Interviewer: The target is a putative serine acetyltransferase from Enterococcus sp. 5H.

Target sequence: MPLGASTNINESVVSRYVVAEYRFGNWVHTTCPSFIKRPLWAAYRILNLFTRLVTTCEVPATATIGPGLRLDHNGNGIVIHQEAVIGSNARIFHQVTLGVNSFAGNDNYGPPRLGNNVYIGAGAKLIGNITVGDNVRIGANAVVTRDIPSNSVAVGVPAVVRPIRDGE

Starting binder: GDEDIEDLAEELEELLQDDDIDPVEFLARVAKILEALIKVFEKFEETIDDPEVKEDIKLIIQAIQAQLQHVKRAYDRARRRRRRR

The two are predicted to dock like this:
């Protein structure tokens, strides 16, 4: 079996559509002139209802996400907090959560903020007021509750962080 | 117009919660909503100069058109099963 046949669906039309919908919603939320904002926001809400029913993907229009976002496997089960910040060229697999720590005190409450070129493996949970640097790889099903410096790999539950090695 | 799409968004929310709606009527109303949505995005796309944004809007329109075709086929099947009375 050719290698590409099993992974070609990672950039499916559905995954590209979910990103396009987010970009439209975010533009309406942040930039759109006020005189056309209400009807365009209504249109976005219609699209988003169908998308959430079909994919279960939740990438809110209010999240701040840089260009080049790629979602794998239609974004199925992805849940991104409404105030999350993600830099450019992020790649996020299915079942990833970027969320808050519901038990944090006021000083530590907040969603994750991620830098550029972050790779987040399937099922990883990034929880709380944490900062993830640039060029970070987060392993599948990792549970990240602490800051991750740039140029790092994080794996496991709880995640253990190490520098990226040459050749990785 | 602007009131039409806002009203249709509320209608969709009501349709999704209506357990007793006739399936033929449900499909007809969903098709109407999708047709209106296409027109909103087609009009919006005409005003956009940025080619990256234009491409995103085209992808959105294509997705809506695909769903509309599915709904129309389902509508036709449901209507045929309900003979004229």
């Amino acid at each position: 079996m050719p290698l590409g046949a099993s992974t070609n669906i990672n950039e499916s039309v559905v995954s590209r559509y979910v990103v396009a919908e987010y970009r439209f919603g975010n533009w309406v939320h942040t930039t759109c002139p006020s005189f056309i904002k209400r009807p365009l926001w209504a249109a976005y809400r219609i699209l988003n209802l169908f998308t959430r029913l079909v994919t279960t993907c939740e990438v809110p229009a209010t999240a701040t996400i840089g260009p080049g976002l790629r979602l794998d496997h239609n974004g199925n089960g992805i849940v991104i907090h409404q105030e999350a910040v993600i830099g450019s060229n992020a790649r996020i697999f299915h079942q990833v959560t970027l969320g808050v720590n519901s038990f944090a005190g006021n000083d530590n409450y907040g969603p994750p903020r991620l830098g550029n070129n972050v790779y987040i493996g399937a099922g990883a949970k990034l929880i709380g007021n944490i900062t993830v640097g640039d060029n970070v790889r987060i392993g599948a099903n990792a549970v990240v509750t602490r800051d991750i410096p740039s140029n790092s790999v994080a794996v496991g539950v709880p995640a253990v962080v190490r520098p990226i090695r040459d050749g990785e | 117009g602007d009131e039409d799409i806002e009203d249709l968004a509320e209608e969709l929310e009501e349709l999704l919660q209506d357990d007793d709606i006739d399936p033929v009527e449900f499909l007809a109303r969903v098709a109407k909503i999708l047709e209106a949505l296409i027109k909103v995005f087609e009009k919006f796309e005409e005003t956009i100069d940025d080619p990256e944004v234009k491409e995103d809007i085209k992808l959105i329109i294509q997705a809506i058109q695909a769903q509309l075709q599915h709904v129309k086929r389902a509508y036709d099947r449901a209507r045929r099963r309900r003979r004229r009375r």

Every structure and every effect on binding described here is computed, not measured. What does V53L, in the binder's third helix, do?

Designer: It is computed to be strongly favorable and gives us a new incumbent. Val53 has no steady contact with the target, whereas leucine reaches the target's Trp27. The binder's Asp56 also gains a contact with target Arg23, and its Ile57 with target Phe24. The benefit probably comes from engaging a stretch of helix where valine falls short.

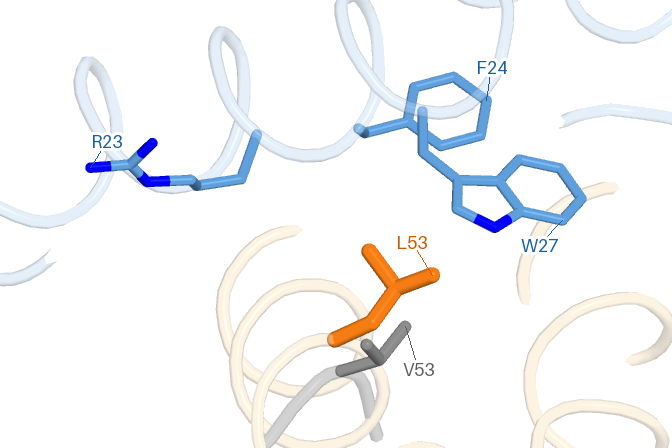
Close-up of V53L, with the old side chain gray, the new one orange, and target residues Arg23, Phe24 and Trp27 blue. These views use one predicted model apiece and draw its polar contacts as dashes; the text follows the consensus of the predictions, so the two can differ.

Interviewer: What about D56W, a turn along that helix?

Designer: That is computed to be unfavorable, so Asp56 stays. Tryptophan keeps aspartate's contacts with the target's Ala20 and Arg23 and adds its Leu3. The extra contact does not pay off, perhaps because the bulky ring fits this site poorly.

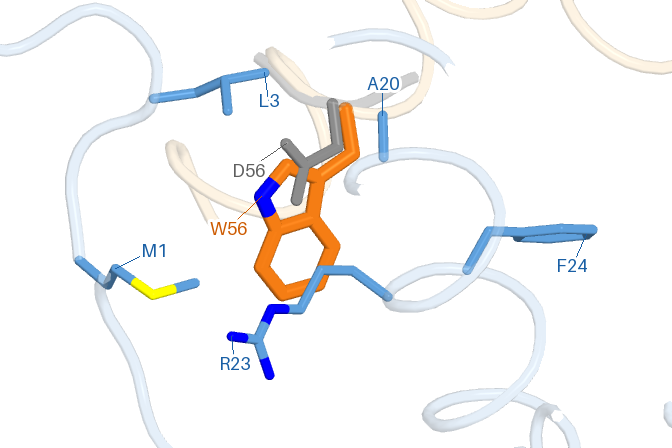
D56W beside target residues Leu3, Ala20, Arg23 and Phe24.

Interviewer: How does F41I fare in the second helix?

Designer: It is computed to be about neutral, and the incumbent stands. Phe41 rests against the target's Phe24, Ala43 and Leu47, while isoleucine only grazes these and Leu40. The binder's Phe44 trades target Phe24 and Trp27 for Ile36, and binder residues Ile5 and Val40 pick up target Ala42 and Pro39, respectively. These shifts may offset the loss of the ring.

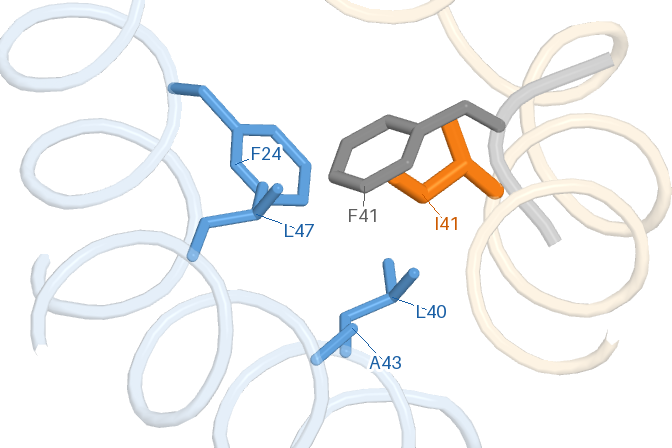
F41I with target residues Phe24, Leu40, Ala43 and Leu47.

Interviewer: And E6A, in the first helix?

Designer: The substitution is computed to be unfavorable and is dropped. Glu6 forms a salt bridge with the target's Arg38 and lies against that residue, Pro39 and Ala42. Alanine merely brushes Ala42, and the binder's Leu16 loses target Leu49. Both charge and reach plausibly matter here.

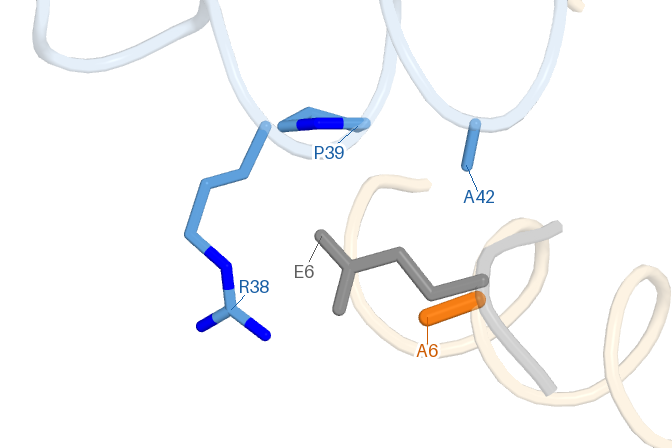
E6A near target residues Arg38, Pro39 and Ala42.

Interviewer: What happens with A9V, in the same helix?

Designer: Valine is computed to be unfavorable, so Ala9 remains. Alanine sits against the target's Ile46, and valine touches Ala42 as well. The contacts alone do not explain the result, though a beta-branched residue may crowd the site and generally suits a helix less well.

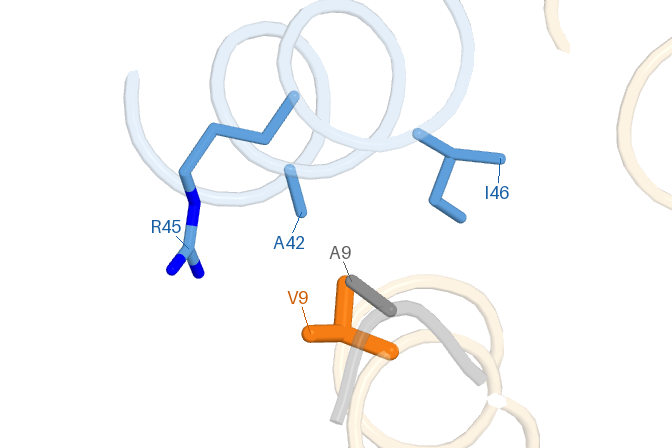
A9V alongside target residues Ala42, Arg45 and Ile46.

Interviewer: What does L37W do in the second helix?

Designer: It is computed to be strongly unfavorable, and the incumbent keeps leucine. Leu37 nestles among the target's Ala43, Ile46 and Leu47. With tryptophan there is no reliable predicted arrangement, so its contacts cannot be described. My inference is that the ring is too large for this hydrophobic patch.

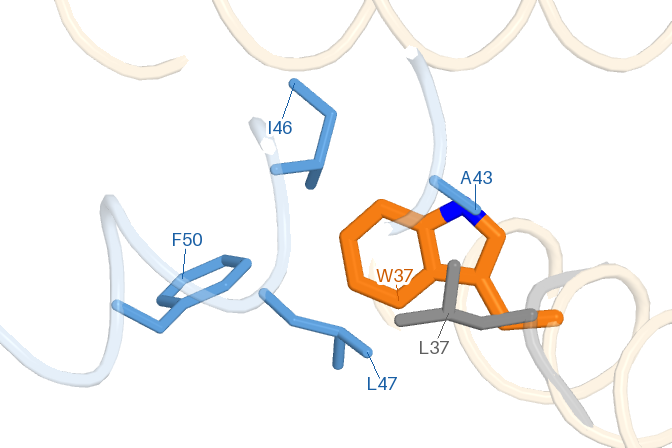
L37W with target residues Ala43, Ile46, Leu47 and Phe50.

Interviewer: Back in the third helix, how does L53D compare?

Designer: It is computed to make little difference, so the binder keeps Leu53. In place of leucine's contact with target Trp27, aspartate meets the target's Leu3 and hydrogen-bonds to its backbone. The binder's Asp56 loses target Arg23, and its Ile60 loses target Phe24. This position seems able to engage the target in two chemically different ways, neither of which valine achieves.

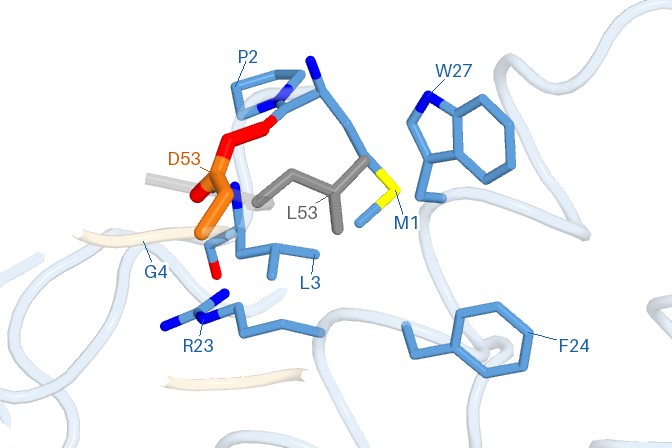
L53D among target residues Leu3, Arg23, Phe24 and Trp27.

Interviewer: And L59T, farther along that helix?

Designer: The computed effect is roughly neutral, leaving the incumbent in place. Leu59 lies against the target's Arg16 and Tyr17. Threonine touches target Ala20 instead, while the binder's Ile60 gains target Glu21. The new contacts may compensate for the old, letting a small polar residue stand in.

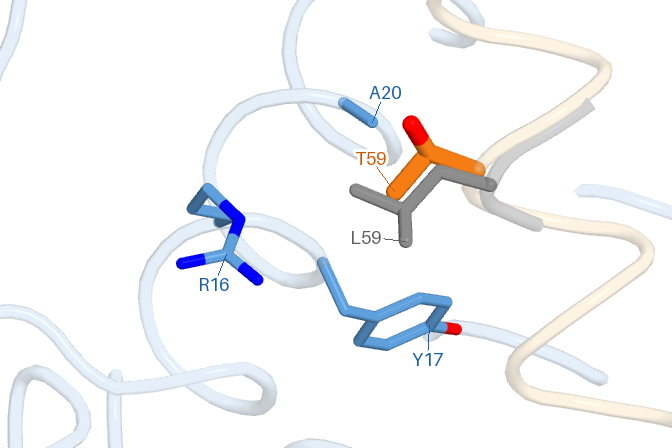
L59T beside target residues Arg16, Tyr17 and Ala20.

Interviewer: What comes of E6D in the first helix?

Designer: Aspartate is computed to be unfavorable, and Glu6 is retained. The salt bridge to the target's Arg38 survives, but the packing against Arg38, Pro39 and Ala42 does not. Together with the alanine trial, this suggests that charge is not enough and that glutamate's extra methylene helps it lie along the surface.

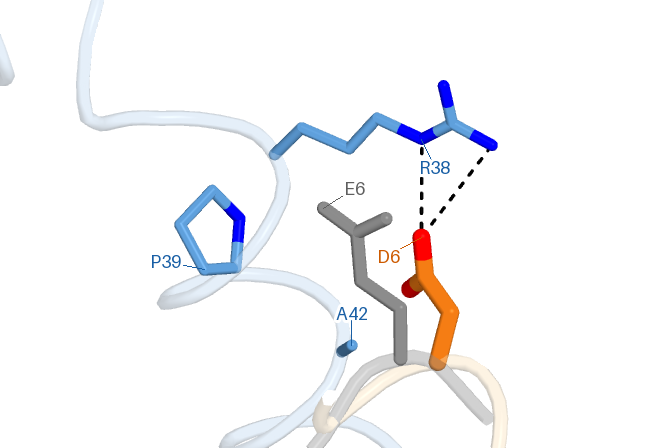
E6D with target residues Arg38, Pro39 and Ala42.

Interviewer: How about L37I in the second helix?

Designer: This trial is computed to be highly unfavorable, so Leu37 stays. Of leucine's target partners Ala43, Ile46 and Leu47, isoleucine keeps only Ile46. The binder's Ile5 also loses target Ile46, and its Ile60 loses target Leu47. Since the two side chains differ only in branching, and tryptophan also fares badly, the site appears to select for shape.

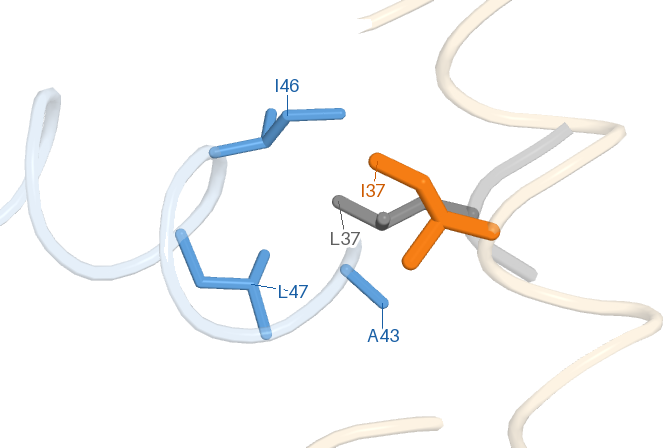
L37I against target residues Ala43, Ile46 and Leu47.

Interviewer: What is the result for L12K, in the first helix?

Designer: Lysine is computed to be strongly unfavorable and is not kept. Leu12 covers a hydrophobic patch formed by the target's Ile46, Leu49 and Phe50, whereas lysine makes no lasting contact. The binder's Ile5 also loses target Pro39 and Ala43, and its Glu6 no longer packs against target Arg38. A charge facing this patch probably unsettles the helix's seating.

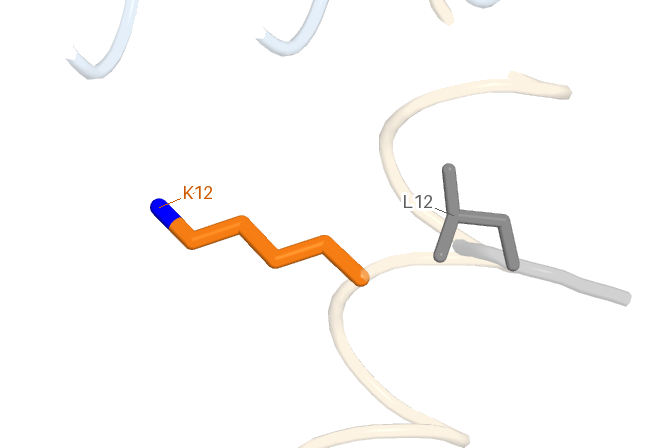
L12K, with the old binder laid onto the new pose and no target residue near enough to draw.

Interviewer: And E3D, in the loop at the binder's start?

Designer: Essentially no change is computed, and the incumbent carries on. Neither acid holds a steady contact with the target, which likely explains why side-chain length matters little here.

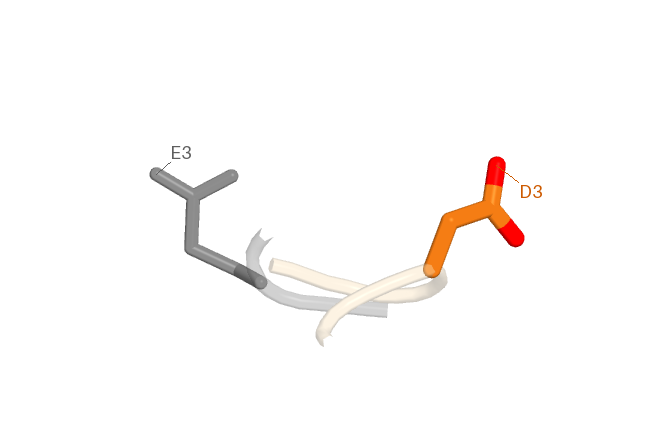
E3D, with the old binder overlaid on the new pose and no target residue within drawing range.

Interviewer: What does E13P do in the first helix?

Designer: It is computed to be favorable, and it joins V53L in the incumbent. Glu13 forms a salt bridge with the target's Arg45. Proline gives that up and only skims target Leu49, while the binder's Ile60 loses target Leu47. The contacts do not explain the gain. Proline usually disrupts helices, so a helpful local change in the backbone is only a guess.

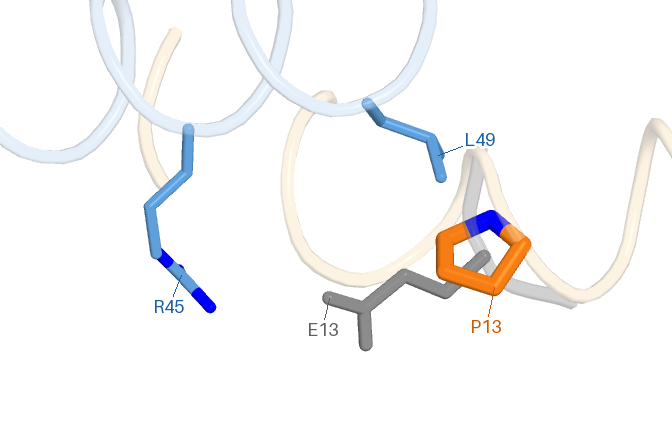
E13P near target residues Arg45 and Leu49.

Interviewer: How does L16F turn out, a turn farther on?

Designer: Against the new incumbent it is computed to be very unfavorable, so Leu16 remains. Leucine touches the target's Leu49, while phenylalanine meets its Phe50 instead. Aromatic rings can pair well, but here the larger, stiffer side chain may fit poorly. The swap alone does not account for so large a penalty.

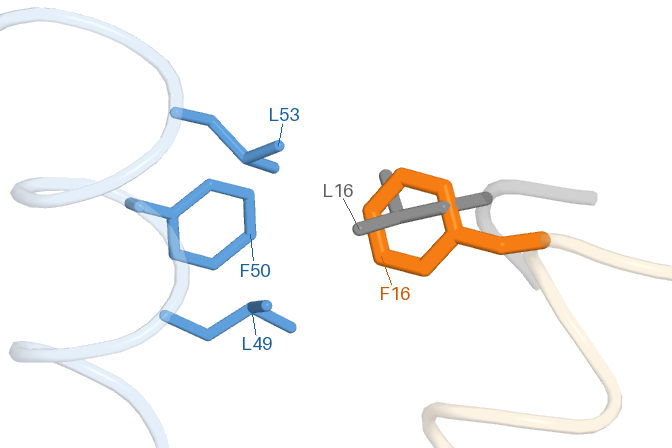
L16F with the target's Leu49, Phe50 and Leu53.

Interviewer: What about L59I in the third helix?

Designer: That is computed to be about neutral and is not adopted. Isoleucine keeps leucine's contact with the target's Tyr17 and exchanges Arg16 for Ala20. As with threonine, the position seems tolerant of a change in shape.

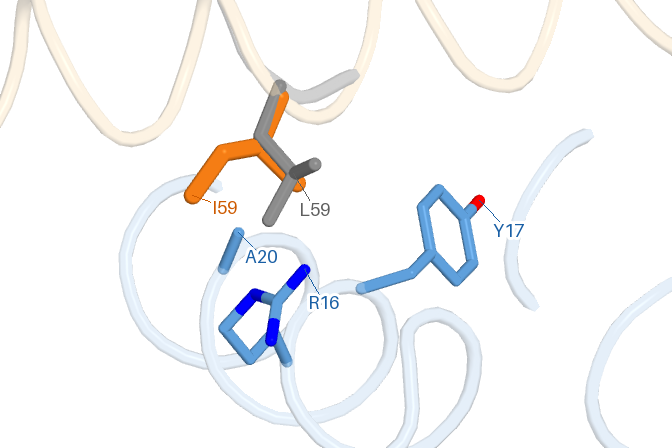
L59I alongside target residues Arg16, Tyr17 and Ala20.

Interviewer: And I5V, early in the first helix?

Designer: The shorter side chain is computed to be unfavorable, so Ile5 stays. Isoleucine spans the target's Pro39, Ala43 and Ile46, but valine reaches only the first two. Losing one carbon apparently removes useful hydrophobic packing.

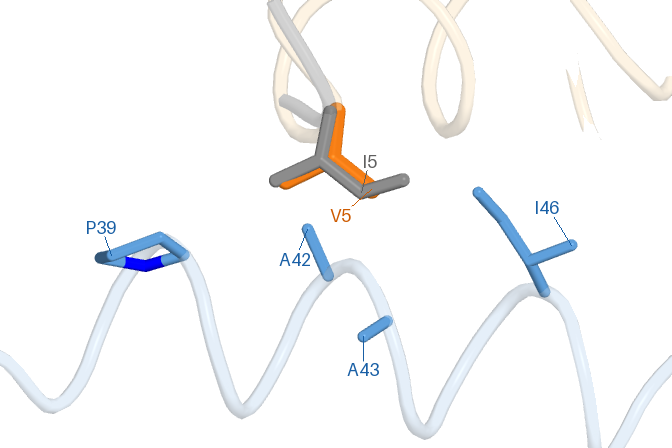
I5V beside target residues Pro39, Ala42, Ala43 and Ile46.

Interviewer: What happens with F41G in the second helix?

Designer: Glycine is computed to be strongly unfavorable, and Phe41 is kept. The position's contacts with the target's Phe24, Ala43 and Leu47 vanish, although the binder's Ile60 regains target Leu47. Given that isoleucine is tolerated, the need seems to be for hydrophobic bulk, aromatic or not. Glycine may also loosen the helix.

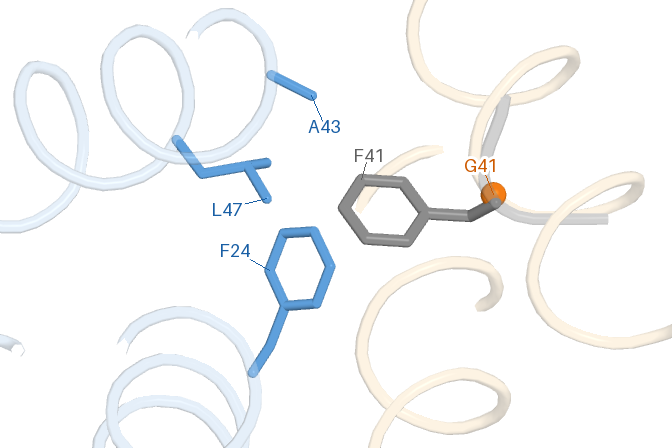
F41G with target residues Phe24, Ala43 and Leu47.

Interviewer: How does D56N fare in the third helix?

Designer: It is computed to be roughly neutral, so the incumbent is unchanged. Asparagine rests against the target's Ala20 and Arg23 just as aspartate does. Set beside the tryptophan trial, this suggests that compact size matters more here than negative charge.

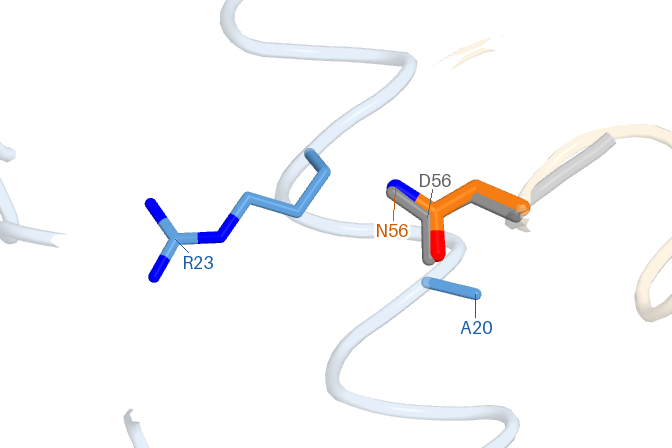
D56N near target residues Ala20 and Arg23.

Interviewer: Which design is best overall?

Designer: The one carrying V53L and E13P. It is computed to be far more favorable than the start, and its interface is predicted with confidence.

Final binder: GDEDIEDLAEELPELLQDDDIDPVEFLARVAKILEALIKVFEKFEETIDDPELKEDIKLIIQAIQAQLQHVKRAYDRARRRRRRR

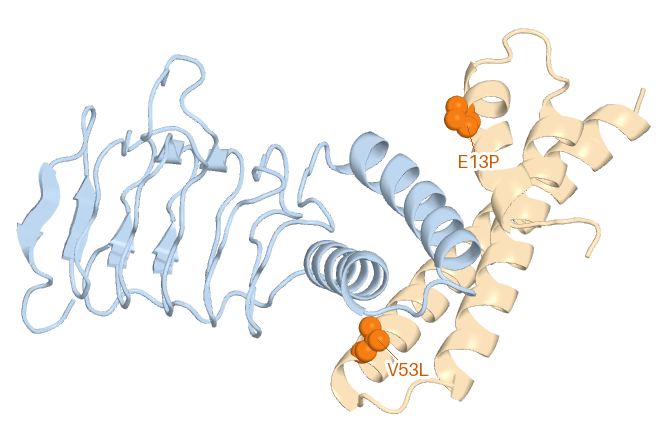
The whole final complex, with the target pale blue, the binder pale orange, and the side chains changed by V53L and E13P as orange spheres.

Interviewer: What does this target want from a binder?

Designer: The predictions favor closely fitted hydrophobic side chains along the target's helical face from Pro39 to Phe50. On the binder, that means isoleucine at 5, a small alanine at 9, leucines at 12, 16 and 37, and a substantial hydrophobic residue at 41. Glutamate at 6 supplies both the charge and the length to engage target Arg38.

Along the target's helix from Arg16 to Trp27, the largest predicted gain comes from letting binder position 53 reach the target, with leucine and aspartate doing about equally well by different routes. Binder position 56 suits compact aspartate or asparagine, and 59 accepts leucine, isoleucine or threonine. The binder's Phe44, Ile57 and Ile60 also cover this surface, though no trial substitutes them. Proline is favored over glutamate at binder position 13, for reasons too unclear to generalize.

The predictions argue most strongly against lysine at binder position 12, phenylalanine at 16, tryptophan or isoleucine at 37, and glycine at 41. They also discourage shortening 5 or 6, and enlarging 9 or 56 even when that adds a contact.